# A nanobody against an ArnR1-like winged helix-turn-helix protein

A histidine ends the target chain, offering a binder both an imidazole ring and exposed backbone oxygens. The target is an ArnR1-like winged helix-turn-helix domain-containing protein from a Candidatus Woesearchaeota archaeon, and our sequence may be just one domain of it.

Here is the target: MKEAFKATILEFLLKKNCIGGAHTPLDRVKSCIELHSKQDKKEFEQALDELVKENWVISASKRTGKGTDTHLSLNPRTLNQISEYLRTH

And here is the starting nanobody: QVQLQESGGGLVQAGGSLRLSCAASGRTSSIGGMGWFRQAPGKEREFVATIKLSDGKTYYTDSVKGRFTISRDNAKNTVYLQMNSLKPDDTAVYYCAAYRLGIKDVKDAENYSYWGQGTQVTVSS

The two are predicted to dock like this:
């Protein structure tokens, strides 16, 4: 079900216009996604890792006094590929 | 790619019953849940009911609680909406809809990725 989480992450970011410099906290994405089992959490992390490796999702760390603040956005250069993926998934 | 096919709409007298069906086909393993929205003329589409396919948990809008029941057929990725004690206010086009695995807010139409073409339900007085 990793592919389903990839589609969910991409659609969430696209619908919220989180593209390029318009990023959103990873915790906000997680708060909108139901991740109850250890397996769901593992599959979500795998899906996110793949999207970053494919350069479809930009993952940036922000330095704060509270530890890691990961932010996500869609890579604007890959929007056509993302749209085609969502059309077939 | 997921296709949704509704059936079971029609004309019924107030106080009567009707059962809607929605069959999912295609890439159904990516579906987190299936449900129903409705739209009366001149009104916005509103949430009616949904069922999460992983655990069978159900969600209803307040105006249908106690009258409508959503259920599923595990073997065929089909959901049903049993509508009892129908009122003229229930008259609308009913749309089957499905959301992707992982979606949390199941009452928001914007979170549904797949939609049927709709079936008319008309409740006469």
């Amino acid at each position: 079900m990793k592919e389903a989480f990839k589609a969910t992450i991409l659609e969430f970011l696209l619908k919220k216009n989180c593209i390029g410099g318009a990023h959103t906290p990873l915790d906000r994405v997680k708060s909108c996604i139901e991740l109850h089992s250890k397996q769901d959490k593992k599959e979500f992390e795998q899906a996110l890792d793949e999207l970053v490796k494919e350069n479809w999702v930009i993952s940036a760390s922000k330095r704060t006094g509270k530890g890691t603040d990961t932010h996500l956005s869609l890579n604007p250069r890959t929007l056509n590929q993302i749209s085609e993926y969502l059309r077939t998934h | 790619q997921v296709q949704l096919q509704e059936s079971g709409g029609g004309l019924v007298q107030a106080g009567g019953s009707l059962r809607l069906s929605c069959a999912a086909s295609g890439r159904t393993s990516s579906i987190g849940g299936m449900g129903w929205f409705r739209q009366a003329p001149g009104k916005e589409r509103e949430f009616v009911a949904t069922i999460k396919l992983s655990d069978g948990k159900t969600y209803y809008t307040d105006s249908v609680k106690g009258r409508f029941t959503i259920s599923r057929d595990n073997a065929k990725n089909t959901v049903y909406l049993q509508m009892n004690s129908l009122k003229p206010d229930d008259t609308a086009v009913y749309y089957c809809a499905a959301y992707r695995l992982g979606i949390k807010d199941v009452k928001d139409a914007e979170n549904y990725s797949y939609w049927g073409q709709g079936t008319q339900v008309t409740v006469s007085s």

Every structure we look at, and every gain, loss or tie, is a computational estimate rather than a measurement. Numbering runs sequentially along each chain, without an antibody scheme.

That histidine is H89. Beside it, the target's first helix presents A4, F5, A7, T8, E11 and K15, followed across the site by the stretch from S31 to H36. The nanobody meets this surface mainly through CDR3. Each round mutates the best design so far, the incumbent.

## Round 1: R100W and L101F

In CDR3, R100 forms a salt bridge with target E11, lies against A7 and hydrogen-bonds to the H89 backbone. L101 rests on target A4 and bonds to T8 through its backbone. Predicted affinity falls, and the complex cannot be placed reliably. Tryptophan cannot replace the positive charge, though the added bulk at either position may also matter.

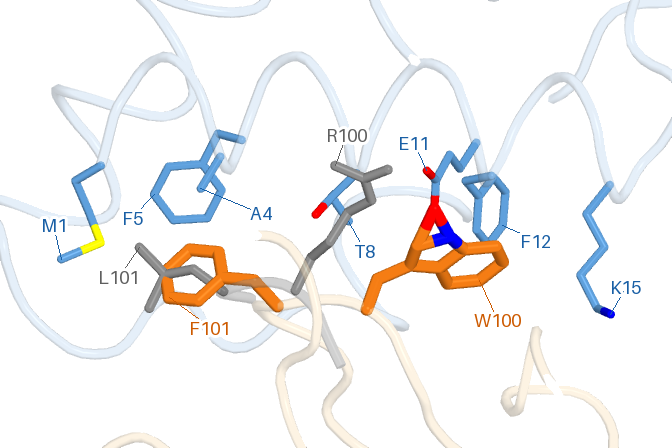
R100W and L101F near target A4, T8 and E11, with old side chains gray, new ones orange and target residues blue. These views use one predicted model apiece and draw its polar contacts as dashes; the text counts only contacts that most of the models share.

## Round 2: L101P and Y114F

L101 again starts on target A4 and T8, while Y114 bonds to the H89 backbone. The pair comes out ahead in the prediction and becomes the incumbent. P101 keeps leucine's contacts, F114 has no steady partner, and binder S30 picks up a bond to the H89 backbone. Proline may stiffen the loop helpfully, but we cannot separate the two mutations.

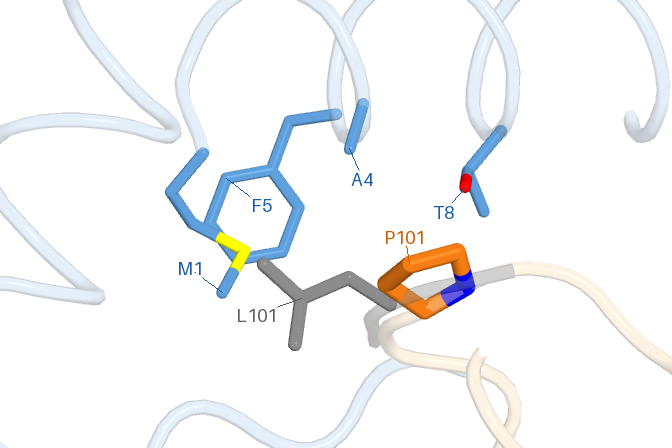
L101P beside target M1, A4, F5 and T8.

## Round 3: I103D, Y112W and S113N

Within CDR3, I103 leans on target T8, the Y112 backbone bonds to K15, and S113 bonds to E11. We get a predicted loss. The pose shifts: N113 still reaches E11, but D103 only grazes C32 and W112 loses K15. Replacing a hydrophobic contact with a charge may contribute.

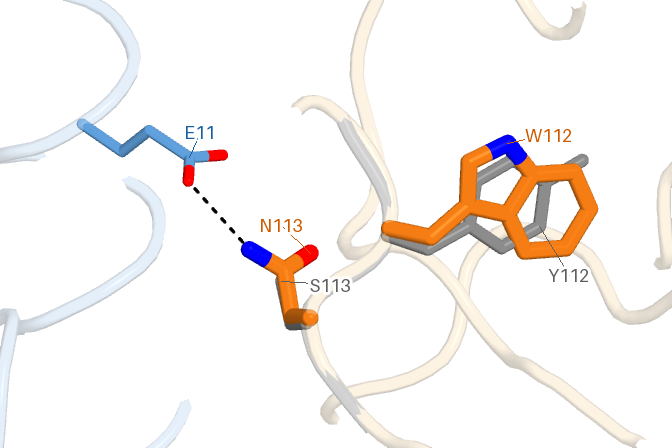
S113N and Y112W with target E11, the old binder overlaid on the new pose.

## Round 4: P101N and S113A

P101 sits against target A4 and bonds to T8; S113 bonds to E11. The combination is predicted to be deleterious. N101 touches only M1, and A113 has no hydroxyl to offer E11. Both probably loosen the hold on the helix.

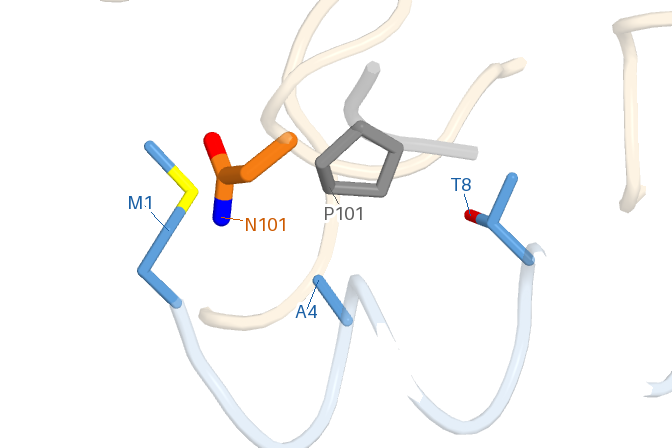
P101N near target M1, A4 and T8.

## Round 5: G102I, Y112W and S113Y

G102 pairs backbone to backbone with target E34, while Y112 and S113 hold K15 and E11. Predicted affinity falls sharply, with no dependable pose to inspect. Three larger side chains may simply crowd the interface.

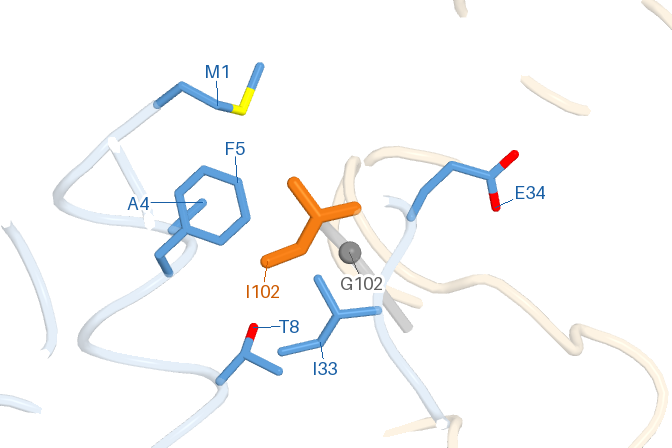
G102I among target F5, T8, I33 and E34.

## Round 6: R100Y and S113R

Both original residues engage target E11, and R100 also reaches A7 and the backbones of L86 and H89. This design comes out far behind in the prediction. Its binding geometry is uncertain, but an arginine at 113 apparently cannot stand in for the one at 100.

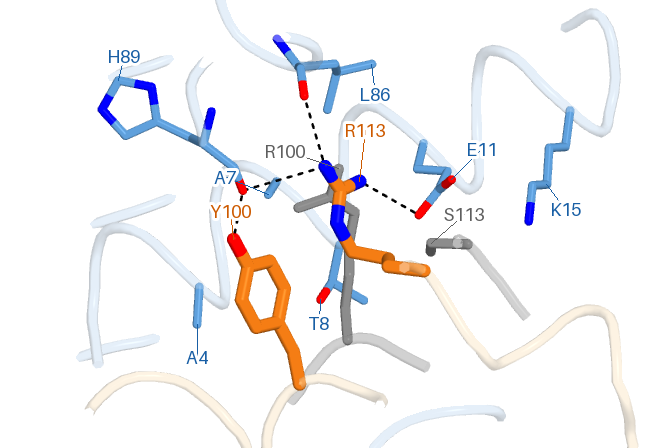
R100Y and S113R around target A7, E11, L86 and H89.

## Round 7: R100L, N111Y and Y112Q

R100 links target E11 to the chain's end, N111 has no stable contact, and Y112 bonds to K15. A large predicted loss follows, again without a trustworthy complex. Leucine can form neither the salt bridge nor side-chain hydrogen bonds, a likely cost.

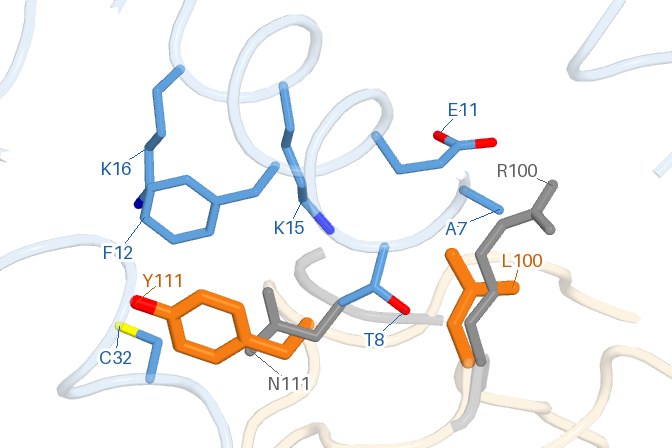
R100L and N111Y near target T8, E11 and K15.

## Round 8: S30N and D55N

S30, in CDR1, bonds to the backbone of target H89; D55, in CDR2, has no regular partner. Predicted affinity rises substantially, and both mutations enter the incumbent. N30 keeps the bond and also nestles against H89, while R100 gains contact with target T8 and P101 with M1. Asparagine seems to add surface without losing the bond. N55 makes no steady contact here, though removing a negative charge could also help.

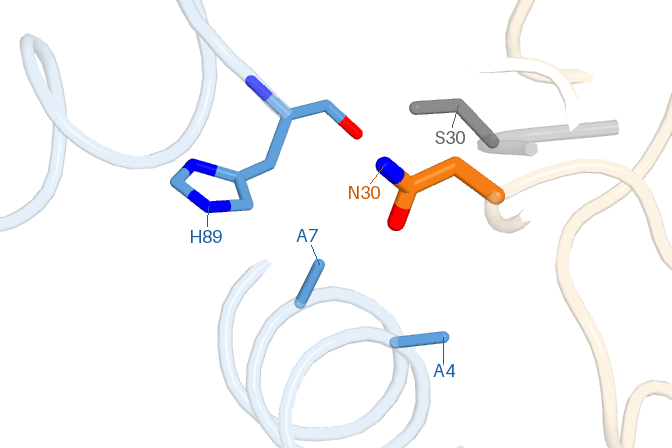
S30N beside target A4, A7 and H89.

## Round 9: N30Q and S113Y

N30 bonds to and rests against target H89, and S113 bonds to E11. The prediction puts this pair far behind. Q30 touches A4 and H89 but loses its hydrogen bond. Y113 lies against E11 and bonds to the L86 backbone instead, while R100 loses packing on the helix. Longer side chains appear to overshoot their original partners.

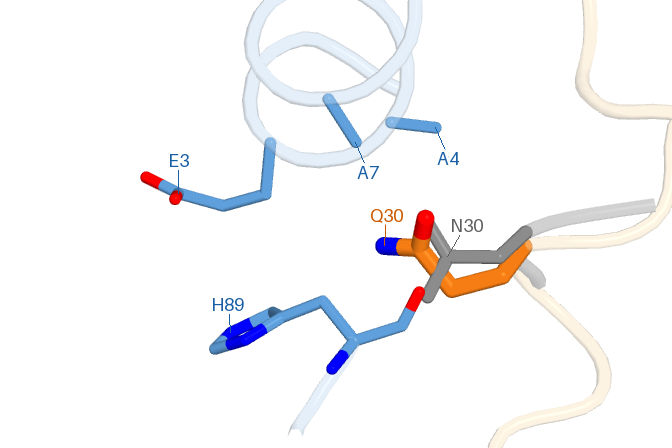
N30Q near target E3, A4, A7 and H89.

## Round 10: S54N and Y99L

Neither S54 in CDR2 nor Y99 in CDR3 consistently touches the target. Predicted affinity falls. Yet N54 gains packing and a hydrogen bond with target H36, and L99 stays clear, so the contacts do not explain the loss.

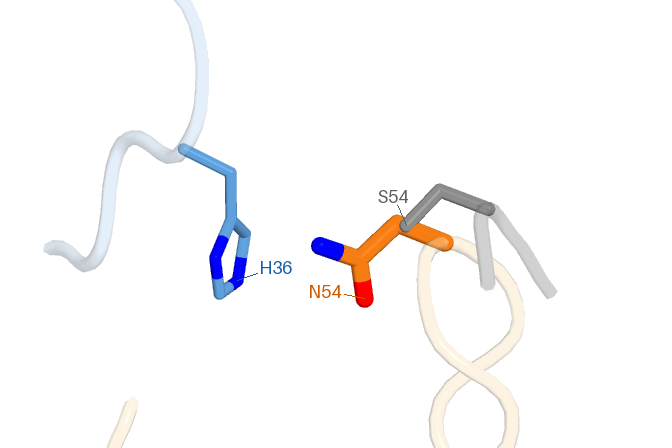
S54N beside target H36.

## Round 11: Y99L, E110I and N111D

Of these CDR3 residues, only E110 holds the target, through a backbone bond to K15. The trio is predicted to be beneficial and becomes the incumbent. I110 preserves that bond, L99 remains out of contact, and D111 just brushes K15. An aspartate near that lysine may be favorable, but no single mutation earns the credit.

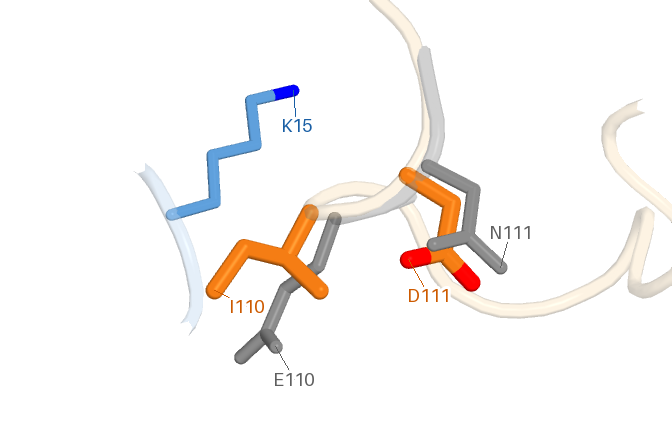
E110I and N111D beside target K15.

## Round 12: R27L, N55G and S113T

R27, in CDR1, contacts target H89 and the T88 backbone. N55 now bonds to H36, and S113 to E11. The set is predicted to be neutral, so the incumbent stays. L27 and G55 largely give up their contacts, while T113 keeps its bond and adds packing on E11. Either those peripheral contacts matter little or threonine compensates.

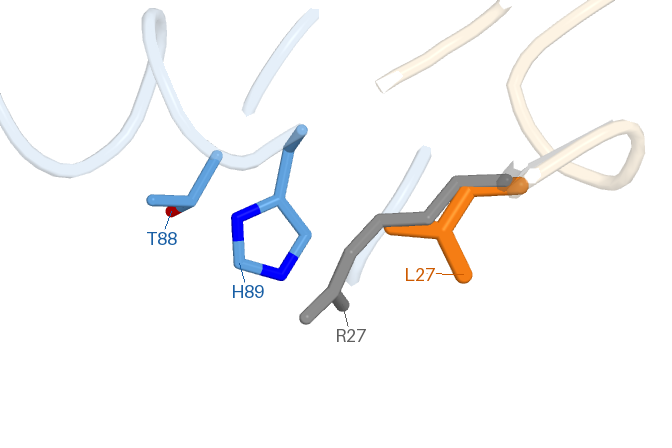
R27L near target T88 and H89.

## Round 13: P101I and F114Y

P101 now fits against target M1, A4 and F5 while bonding to T8; F114 hardly reaches H89. Predicted affinity falls steeply. I101 loses M1, and although Y114 regains its bond to H89, N30 stops packing there. Binder K104 also loses its backbone bond to target C32, suggesting a less favorable loop shape.

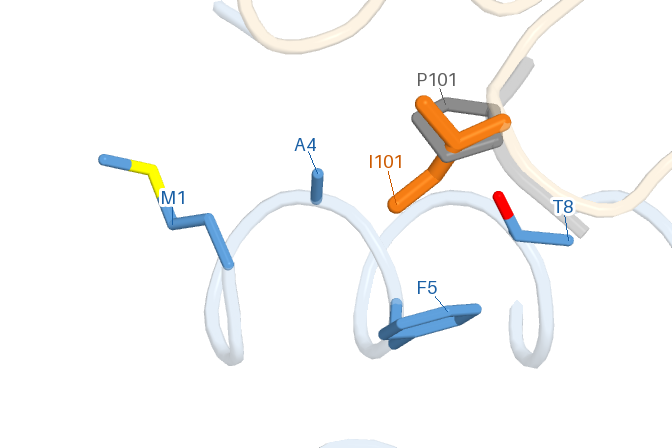
P101I against target M1, A4, F5 and T8.

## Round 14: N30S, N55D and P101L

These mutations restore starting residues where N30 contacts target A4 and H89, N55 bonds to H36, and P101 covers the helix's beginning. The result is a large predicted loss. S30 keeps only its hydrogen bond, and D55 scarcely meets H36. L101 retains proline's contacts, so any advantage of proline may lie in rigidity.

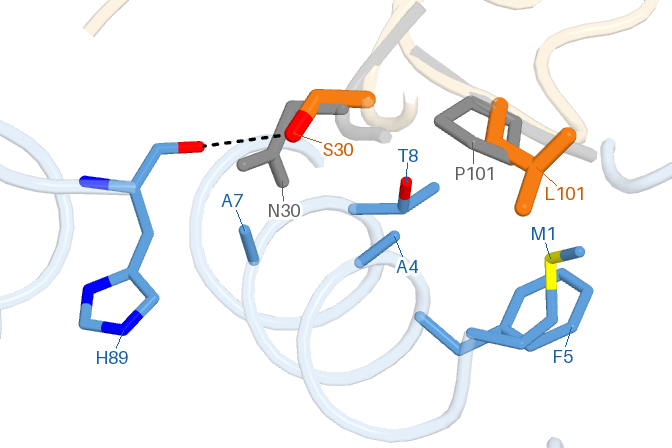
P101L and N30S near target M1, A4, F5 and H89.

## Round 15: N55Y and G102I

N55 bonds to target H36, and G102 to the E34 backbone. The pair is predicted to be strongly deleterious. Y55 loses H36. I102 keeps the backbone bond and presses on target F5, T8 and I33, but R27 and N30 lose packing on H89. The new side chain may wedge the partners apart.

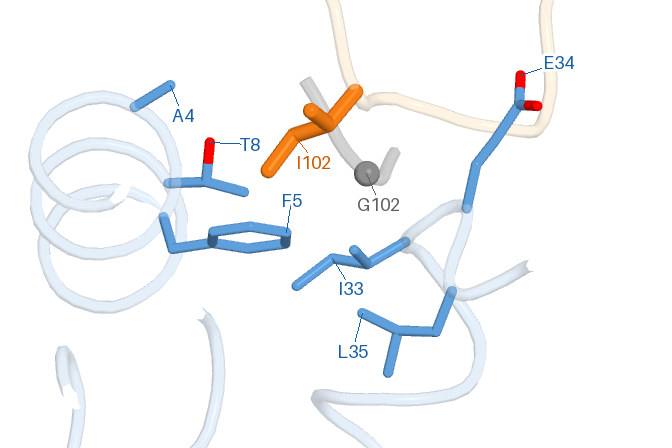
G102I against target F5, T8, I33 and E34.

## Round 16: N30M and G102D

N30 holds target A4 and H89, while G102 pairs with E34. This design finishes far behind in the prediction. M30 keeps the packing without the hydrogen bond. D102 bonds to target T8 as well as E34, but P101 loses both T8 and F5. Aspartate seems to displace its neighbor, and its charge may suit this largely nonpolar patch poorly.

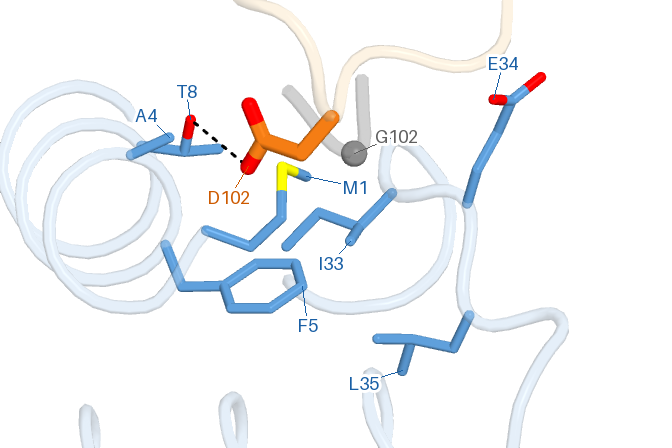
G102D among target A4, F5, T8 and E34.

## Round 17: N30A and G102N

Again we start from N30 on target A4 and H89, and G102 on E34. Predicted affinity falls markedly. A30 hardly contacts H89. N102 touches target F5 and adds a bond to E34, while P101 loses M1 and F5. Even an uncharged side chain at 102 appears intrusive, though the loss at 30 clouds the comparison.

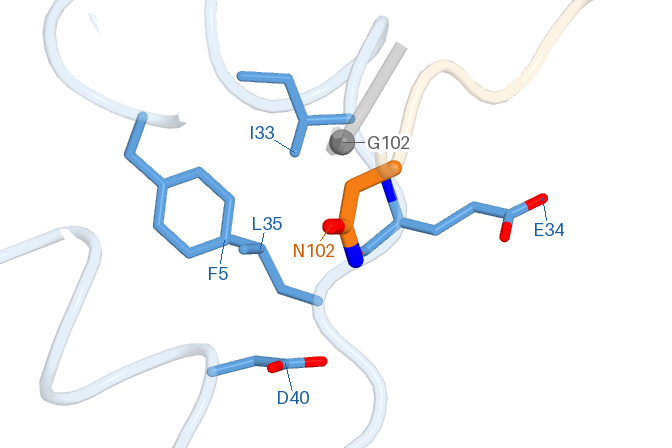
G102N near target F5, I33, E34 and L35.

## Round 18: N30M and R100T

Both original residues bond to the backbone of target H89, and R100 also spans A7, T8 and E11. We see a large predicted loss, and no convincing pose emerges. Threonine is short and uncharged, and methionine lacks a side-chain donor, so both anchors are probably weakened.

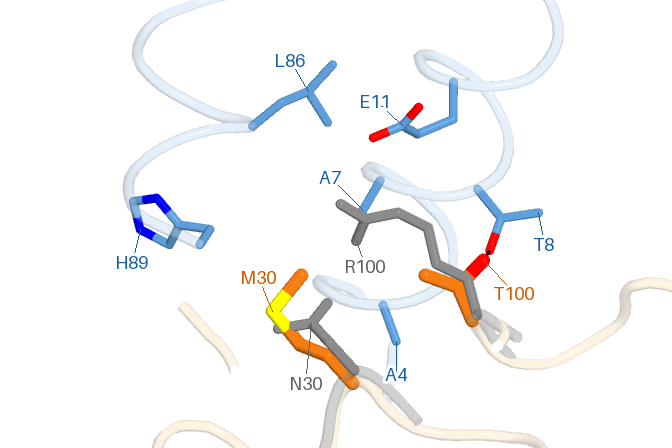
R100T and N30M near target A4, A7, E11 and H89.

## What this target wants

The best design overall comes from round 11, carrying S30N, D55N, Y99L, L101P, E110I, N111D and Y114F. It comes out far ahead of the start in the prediction, with a confidently modelled interface.

Its sequence is: QVQLQESGGGLVQAGGSLRLSCAASGRTSNIGGMGWFRQAPGKEREFVATIKLSNGKTYYTDSVKGRFTISRDNAKNTVYLQMNSLKPDDTAVYYCAALRPGIKDVKDAIDYSFWGQGTQVTVSS

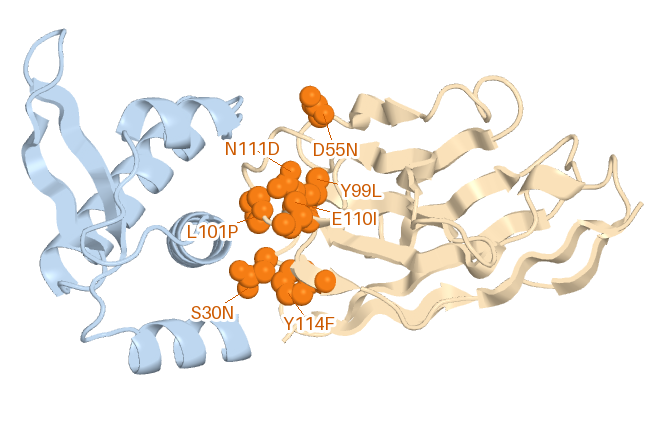
The final complex, with the target pale blue, the binder pale orange and side chains that differ from the start as orange spheres.

Because mutations always arrive in groups, preferences at single positions remain inferences. The predictions favor arginine at binder position 100, joining target E11 to H89, and asparagine at 30, which both bonds to and packs against H89. They favor proline at 101 against target M1, A4 and F5, glycine at 102 beside the E34 backbone, and a small hydroxyl side chain at 113 for E11.

Around this core, the favored design keeps hydrophobic I103 on target T8, K104 along C32 to E34, the K52 salt bridge to E34, and backbone bonds from 110 and 112 to K15. Positions 27 and 55 look more forgiving.

The predictions argue against replacing R100, adding a side chain at 102, putting bulk at 113 or giving up the hydrogen bond at 30. New contacts repeatedly accompany predicted losses when they disturb existing ones.